# Side-chain changes in a nanobody directed at a Paenibacillus DUF4362 protein

The starting design is a 119-residue nanobody (VHH) that sits against a helical surface of its target, a DUF4362 domain-containing protein from Paenibacillus. All structures and effects on binding described here are computed, and none has been tested by experiment.

Starting design: QWQLVESGGGLVQAGGSLRLSCTASGFTFSTYGMGWYRQTAGNEREWVAFIFPSGLASYADSVKGRFTISRDNAKNTVYLQMNSLKPEDTAVYYCAAWNPVSGLDADYWGQGTPVTVSS

Target: MITHFDQLDLDRITEMIHRFKEGKGDNFTMLQWGVDSGPYIHDFYNDGRVLHWTVDNSRDWAGDGGKIEYVCRAIRLAETKEYYRVELTDCENQSDDFVVHPVSFRKDEL

The predicted pose of the binder on its target:
């Protein structure tokens, strides 16, 4: 799989996750490109109590030009055999079992 | 069996410089974050500096602009360059390692190297 996220991107989002768990604020933006899509603009804003994830595909020629925002109270870095995945839970206006994964990192590209 | 071995501590006059080294073995150094902590007698350990696998570094406010952390993954070594030393920097300095994906707390600690800054 081709991805534009590297070790520095993983380190930066890991730092944000740690700061959030310590009740500290942080802001972080990532760009995501695909073969037929992009850029998707990911903004993470955290005030140490809640985390906002906004994904904006308005600049994607194939996209529908929208922004989506999630406001969540829990974030972690989940691990599979091939990936580290950012995982958001406890999100406003969602069911208690709602889970969303904003970005993922391929272990073999790090 | 993992090991972290610090070196480079000693006695130095205020305004002077020291370079601490920490050599690691027994774990995959390139995937671990590395850091330096310090402790004065009767106090809790205080975070000083930290460096992620990518080289992204952060510092405690008390040392910003004076201390520089760096790493050499080929040598399994992390360094702390300490410039413009003050008597308040006197402490035992500890090397620490953690896997940043798994948590905030250090997995491994060195034995410590004492640093004394005389006025």
């Amino acid at each position: 799989m081709i991805t534009h996220f590297d070790q520095l991107d993983l380190d930066r989002i890991t730092e944000m996750i740690h700061r959030f768990k310590e009740g500290k604020g942080d802001n972080f933006t990532m760009l995501q490109w695909g073969v037929d899509s992009g850029p998707y603009i990911h903004d993470f804003y955290n005030d140490g109590r809640v985390l906002h994830w906004t994904v904006d595909n308005s600049r994607d020629w194939a996209g529908d030009g929208g922004k989506i925002e999630y406001v969540c109270r829990a974030i972690r870095l989940a691990e599979t055999k091939e990936y580290y995945r950012v995982e958001l839970t406890d999100c406003e206006n969602q069911s208690d079992d709602f889970v969303v994964h904003p970005v993922s990192f391929r272990k073999d590209e790090l | 069996q993992w090991q972290l071995v610090e070196s480079g501590g000693g006695l130095v006059q205020a305004g002077g410089s020291l370079r601490l080294s920490c050599t690691a073995s027994g774990f995959t150094f390139s995937t671990y974050g590395m850091g330096w902590y310090r402790q004065t007698a009767g106090n809790e350990r205080e975070w000083v500096a930290f460096i992620f696998p990518s080289g992204l570094a952060s510092y405690a406010d008390s040392v910003k602009g004076r201390f520089t952390i760096s790493r050499d993954n080929a040598k399994n070594t992390v360094y702390l360059q300490m410039n413009s030393l003050k008597p308040e920097d006197t402490a035992v300095y500890y090397c620490a390692a953690w896997n940043p994906v798994s948590g905030l707390d250090a997995d491994y600690w060195g034995q410590g190297t004492p640093v004394t800054v005389s006025s």

Residues are numbered sequentially along each chain, not by an antibody scheme. The binder's CDR2 supplies most of the initial interface. F52 lies against target D11, T14 and E15, P53 against target Q7, and L56 against target D11 and R12. Binder S54 meets target Q7 and L8 and hydrogen-bonds to target D11 through both backbone and side chain. In CDR3, V101 reaches target Y84 on a strand, and L104 touches target H18.

Each step modifies the running best, initially the starting design, and is compared with it. Changes are always in the binder and are carried forward only if they improve the prediction.

## 1. P100L and V101R

In CDR3, P100 has no consistent target contact, while V101 touches target Y84. The P100L/V101R variant is predicted to bind the target worse. It cannot be placed reliably, so its contacts are unknown. Losing proline's rigidity or putting a long, charged side chain beside the tyrosine could each be responsible.

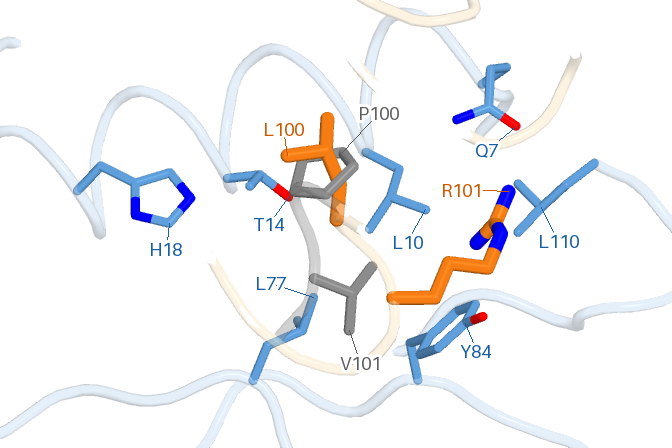
P100L and V101R, overlaid on the earlier pose near target T14, L77 and Y84, with old side chains in gray, new ones in orange and target residues in blue. Throughout, dashed lines are the polar contacts of just the one model drawn; a bond that most other predictions lack is treated as absent in the text.

## 2. A57T

A57 lies in CDR2 and makes no lasting contact with the target. Tighter binding is computed for A57T, which becomes the running best. The threonine does not engage the target either, so contacts do not explain the gain. Its β-branched side chain may steady the local backbone.

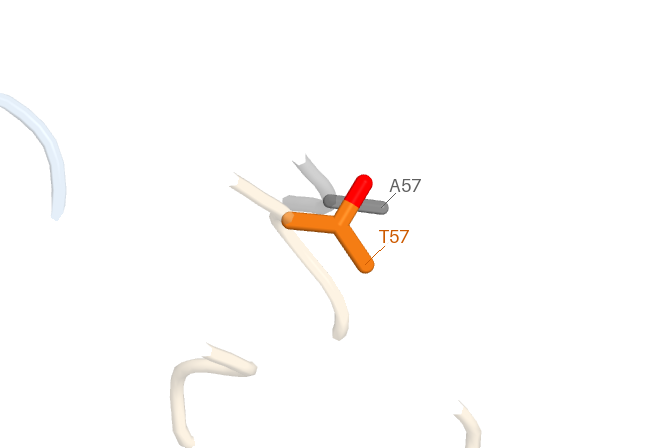
A57T, with no target residue near enough to be drawn.

## 3. G33I and G103L

Two glycines receive hydrophobic side chains: G33 in CDR1, which has no regular partner, and G103 in CDR3, which grazes target K21. Where G33I and G103L are made, predicted affinity climbs, and both are carried forward. I33 brushes target T14, and L103 rests on target T14 and I17. Added nonpolar contact or reduced loop flexibility may help, but neither change can be credited alone.

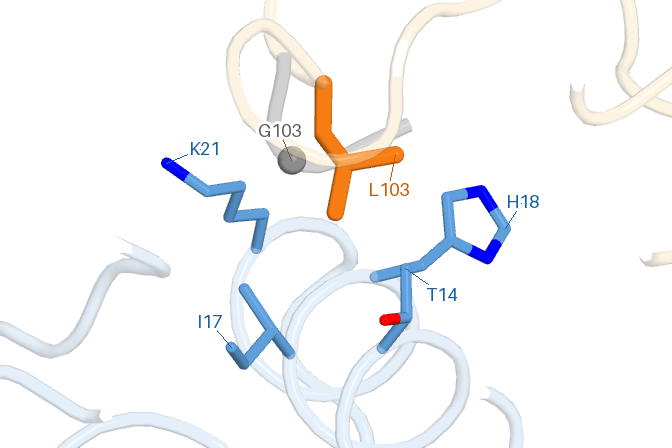
G103L beside target T14, I17, H18 and K21.

## 4. F52S

The ring of F52 in CDR2 spans target D11, T14 and E15. The F52S variant is predicted to bind far worse. No dependable binding arrangement emerges. Serine is probably too small and polar to replace a ring that covers the threonine and the carbon portions of the acidic residues around it.

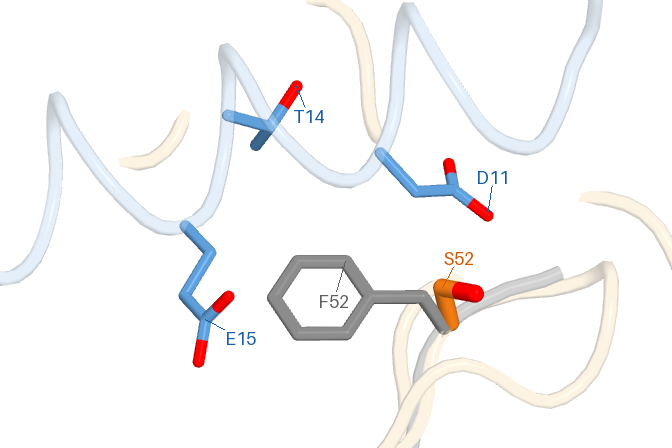
F52S, overlaid on the earlier pose with target D11, T14 and E15.

## 5. F52R

Arginine replaces the same phenylalanine, whose target partners include the acidic D11 and E15. Much weaker binding is computed for F52R. The variant's position on the target is uncertain. Although its charge complements the nearby acids, a flexible arginine apparently cannot stand in for the flat, nonpolar ring.

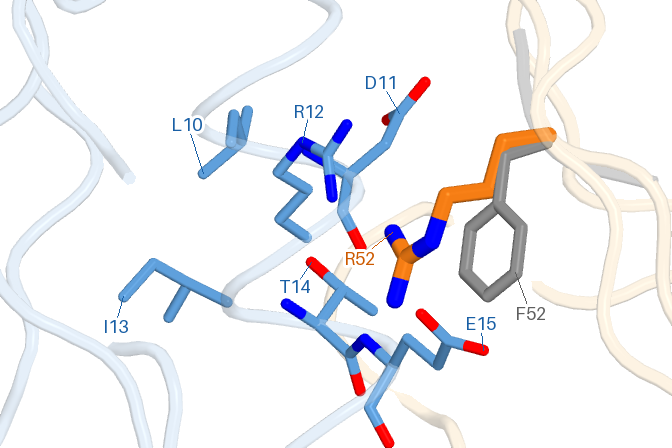
F52R, overlaid on the earlier pose with target residues L10 through E15.

## 6. Y32R

Y32 in CDR1 has no persistent contact with the target. With Y32R, modeled affinity climbs, and the change joins the running best.

R32 also lacks a regular partner, but the interface shifts elsewhere. Binder W98 in CDR3 now lies against target T14 and H18, and framework D61 forms a salt bridge with target K24, while binder L104 loses a contact with target K21. The benefit therefore appears indirect, perhaps arising from a different seating of the loops.

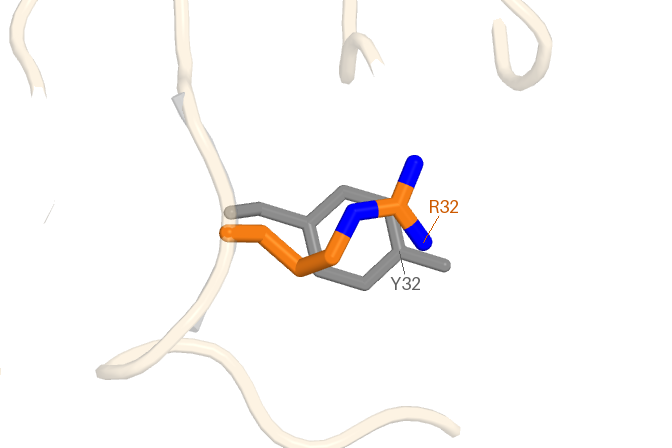
Y32R, with no target residue within drawing range.

## 7. I33T and F50L

Binder I33 lightly touches target T14, and F50 in CDR2 rests against target H18. The I33T/F50L variant is expected to bind worse. T33 has no stable target contact, L50 still meets the histidine, and binder L56 loses target R12. Leucine may suit the histidine less well than an aromatic ring does, although the more polar residue at position 33 could also account for the decline.

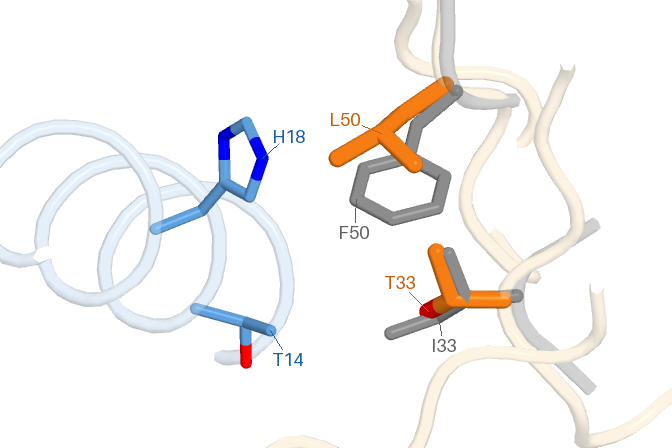
I33T and F50L near target T14 and H18.

## 8. V101R

In the running best, V101 nestles among target L77, E79 and Y84 and makes a backbone hydrogen bond with target R76. Far weaker binding is computed for V101R alone. Of these partners, arginine keeps only E79. Binder W98 also leaves target T14 and H18, and binder P100 leaves T14. A long, charged side chain seems to fit this partly hydrophobic site poorly, unsettling the neighboring part of CDR3.

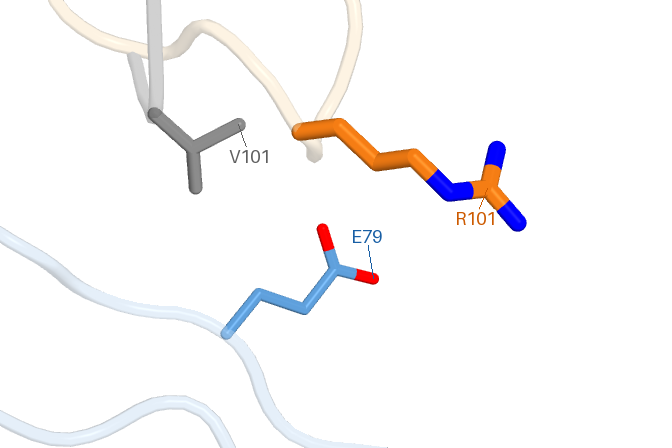
V101R beside target E79, with the old binder overlaid on the new pose.

## 9. I33L and F50T

This step changes I33, at the edge of target T14, and F50, which lies against target H18. Where I33L and F50T are made, predicted affinity falls steeply. The modeling yields no trustworthy placement from which to read contacts. Loss of the large ring at position 50 is a plausible cause, but its effect cannot be separated from that of I33L.

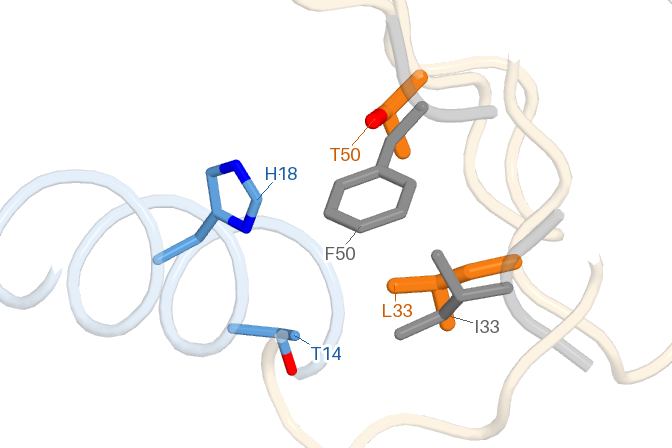
I33L and F50T with target T14 and H18.

## 10. V101D

Aspartate replaces the valine that contacts target R76, L77, E79 and Y84. The V101D variant is predicted to bind worse. D101 retains only target E79, bringing two negative charges close together. Binder P100 moves from target T14 to Y84, and binder W98 loses target T14 and H18. Repulsion probably contributes, but because arginine is also disfavored, the simpler inference is that this site prefers a compact, nonpolar side chain.

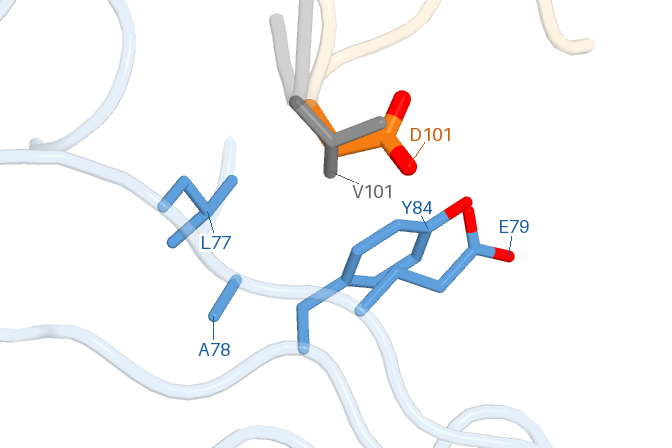
V101D beside target L77, A78, E79 and Y84.

## 11. F50G

F50G removes the side chain that rests against target H18. Much weaker binding is computed for this variant. Glycine makes no sustained target contact, binder W98 separates from target T14 and H18, and binder P100 from T14. New contacts, of binder L103 with target T14 and I17 and of binder L104 with target K21, evidently do not compensate. F50 probably both covers the histidine and supports the arrangement of CDR3.

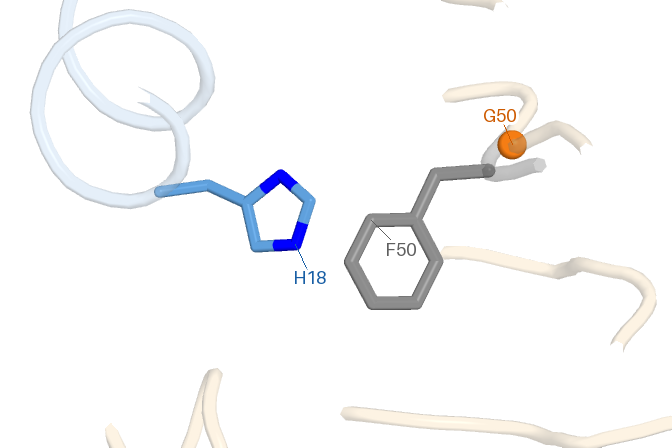
F50G next to target H18.

## 12. S58H

S58 is a small CDR2 residue in contact with target E15. With S58H, modeled affinity drops sharply. The histidine hydrogen-bonds to target E15 and extends to target H18 and R19, while binder L103 and L104 gain target H18 and K21, respectively. However, binder W98 and P100 lose their hold on the helical surface. The larger residue may make its contacts at the expense of more valuable ones.

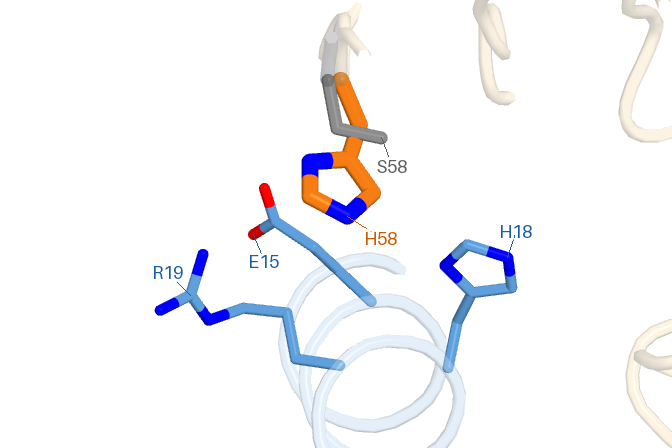
S58H with target E15, H18 and R19.

## 13. P53N

P53 in CDR2 sits against target Q7. The P53N variant is predicted to bind worse. Asparagine keeps that contact and adds a backbone hydrogen bond to target D11, so the contacts do not account for the result. Proline may hold the loop in a useful shape, an advantage the extra bond would not repay.

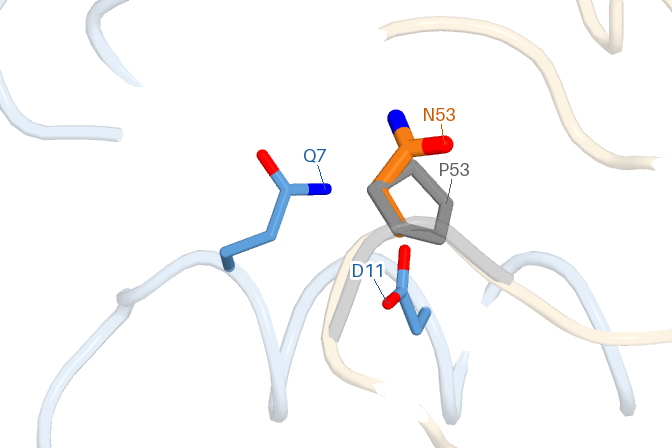
P53N near target Q7 and D11.

## 14. L56N

L56 in CDR2 lies across target D11, R12 and E15. Weaker binding is computed for L56N. Asparagine gives up these partners and only skims target L8, although binder I33 settles closer to target T14. Charged side chains have nonpolar stems, and leucine probably covers them better than a polar amide can.

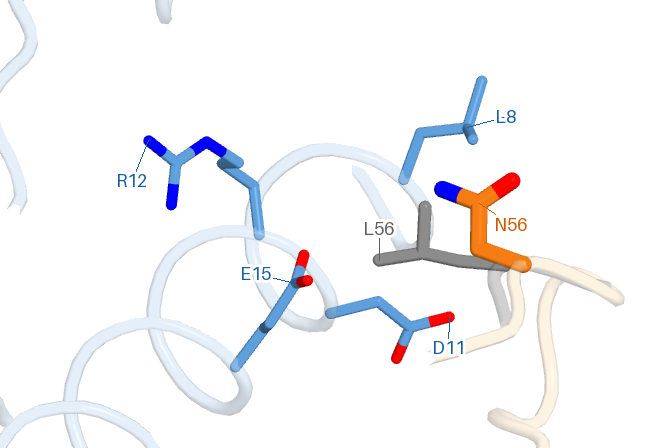
L56N with target L8, D11, R12 and E15.

## 15. L103F

In the running best, L103 in CDR3 makes only glancing contact with target K21 and R76. Where L103F is made, predicted affinity slips. The phenylalanine occupies target T14 and H18, while binder W98 loses both and binder P100 loses T14. Binder L104 regains target K21. The new ring appears to compete for a surface that the tryptophan already serves well.

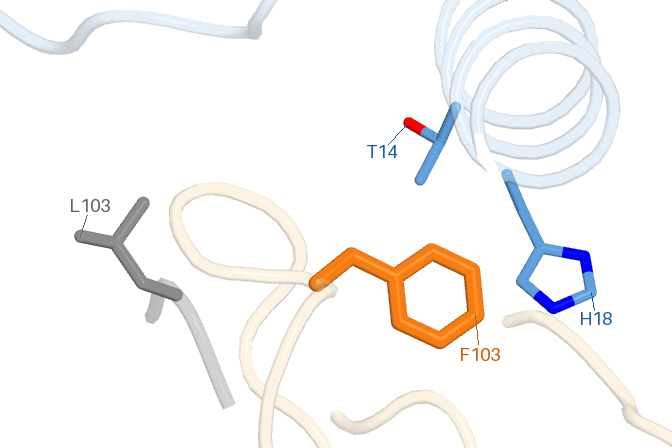
L103F beside target T14 and H18, with the old binder overlaid on the new pose.

## 16. S58H and P100T

Binder S58 touches target E15, and binder P100 bridges target T14 and L77. The S58H/P100T variant is expected to bind far worse.

H58 meets target E15, H18 and R19, hydrogen-bonding to H18, and T100 lies against target L10, L77 and Y84. Gains elsewhere include framework W47 against target E22, but binder W98 loses target T14 and H18, and binder V101 loses its backbone bond with target R76. Because S58H alone carries a large predicted penalty, the contribution of P100T is unclear.

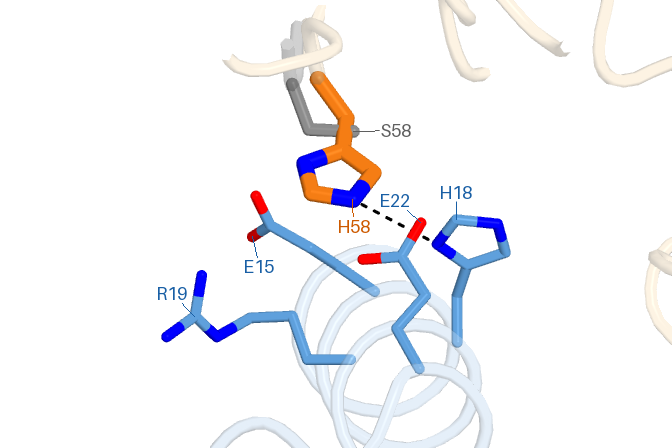
S58H near target E15, H18, R19 and E22.

## 17. F52H

Histidine replaces the phenylalanine covering target D11, T14 and E15. Far weaker binding is computed for F52H. The new ring keeps the same partners and adds a hydrogen bond to E15. Binder W98 and P100 nevertheless withdraw from the helical surface, and binder L103 moves onto target T14 and I17. Together with serine and arginine, this result suggests that position 52 needs nonpolar bulk as well as a ring's shape.

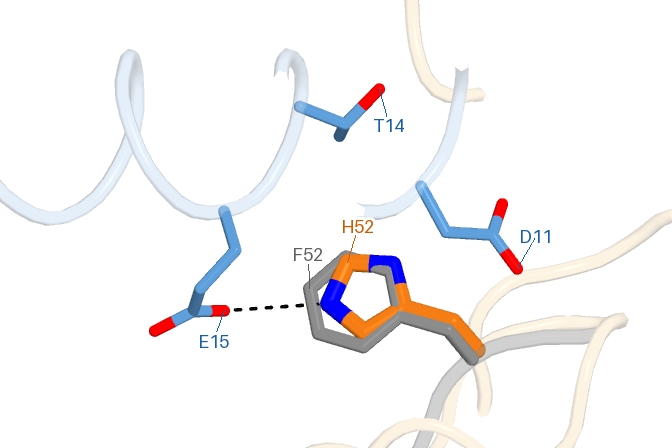
F52H against target D11, T14 and E15.

## 18. S54A and L56M

Binder S54 touches target Q7 and L8 and hydrogen-bonds to target D11, while binder L56 covers target D11, R12 and E15. With S54A and L56M, predicted affinity falls greatly. Methionine keeps leucine's partners, and alanine keeps everything except the side-chain hydrogen bond to target D11. The missing hydroxyl is a likely cause, but methionine's greater flexibility may also matter, and neither change is tested alone.

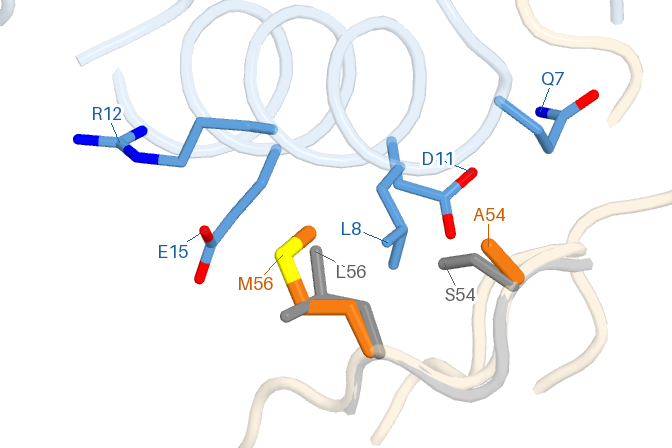
S54A and L56M with target Q7, L8, D11, R12 and E15.

## 19. L56K and V101K

Lysines replace L56, which lies over target D11, R12 and E15, and V101, which contacts target R76, L77, E79 and Y84. The L56K/V101K variant is predicted to bind far worse. Its orientation on the target is unresolved. The result is consistent with a preference for nonpolar side chains at both positions despite the nearby acids, although the loss cannot be divided between them.

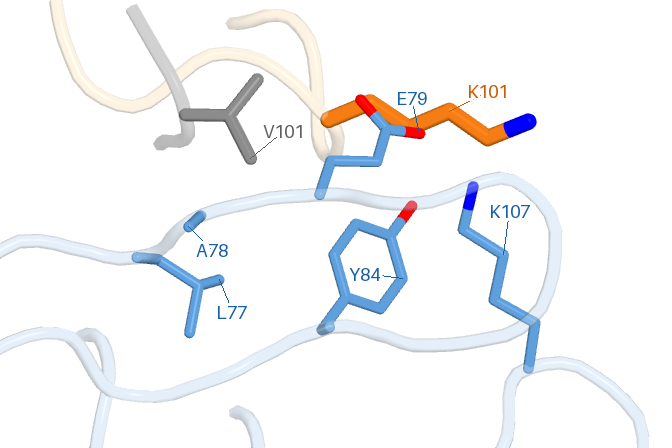
V101K, overlaid on the earlier pose near target L77, A78, E79 and Y84.

## The final design

The best design overall is the one reached in step 6, carrying Y32R, G33I, A57T and G103L. It is predicted to bind far better than the starting design, and its interface is modeled with moderate confidence.

Final sequence: QWQLVESGGGLVQAGGSLRLSCTASGFTFSTRIMGWYRQTAGNEREWVAFIFPSGLTSYADSVKGRFTISRDNAKNTVYLQMNSLKPEDTAVYYCAAWNPVSLLDADYWGQGTPVTVSS

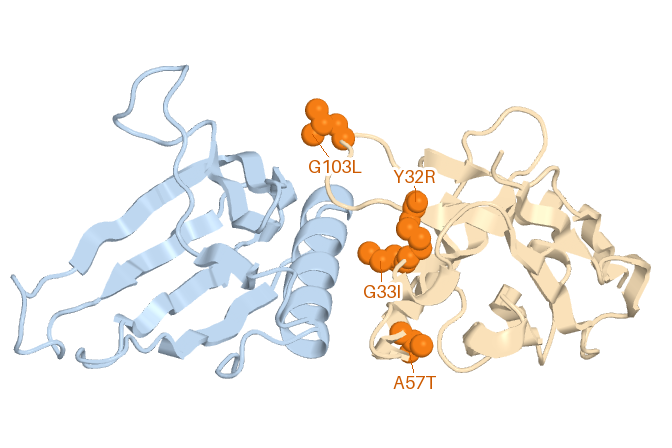
The whole final complex, with the target in pale blue, the binder in pale orange and side chains that differ from the start as orange spheres.

## What this target wants from a binder

The predictions favor largely nonpolar coverage of the target's helical surface, even where it is charged. CDR2 provides this with phenylalanine at position 52 over target D11, T14 and E15, leucine at 56 over target D11, R12 and E15, and phenylalanine at 50, which joins framework W47 against target H18. Proline is preferred at binder position 53 and a small residue at 58. The favored model also retains hydrogen bonds from binder S54 to target D11 and a salt bridge from binder D61 to target K24.

In CDR3, the predictions favor W98 against target T14 and H18, P100 between target T14 and L77, and a compact, nonpolar V101 against the target's strands, with a backbone bond to target R76. Many disfavored variants lose the W98 contacts, even when the changed residue gains partners. The retained changes themselves make little direct contact in the final model, suggesting that they help by positioning the residues that do.

The predictions argue against placing charges at binder positions 52 or 101, introducing polar residues at 52 or 56, removing the ring at 50, and adding bulk at 58 or 103. An extra hydrogen bond or a complementary charge is not expected to help if it costs the close nonpolar fit around target T14 and H18.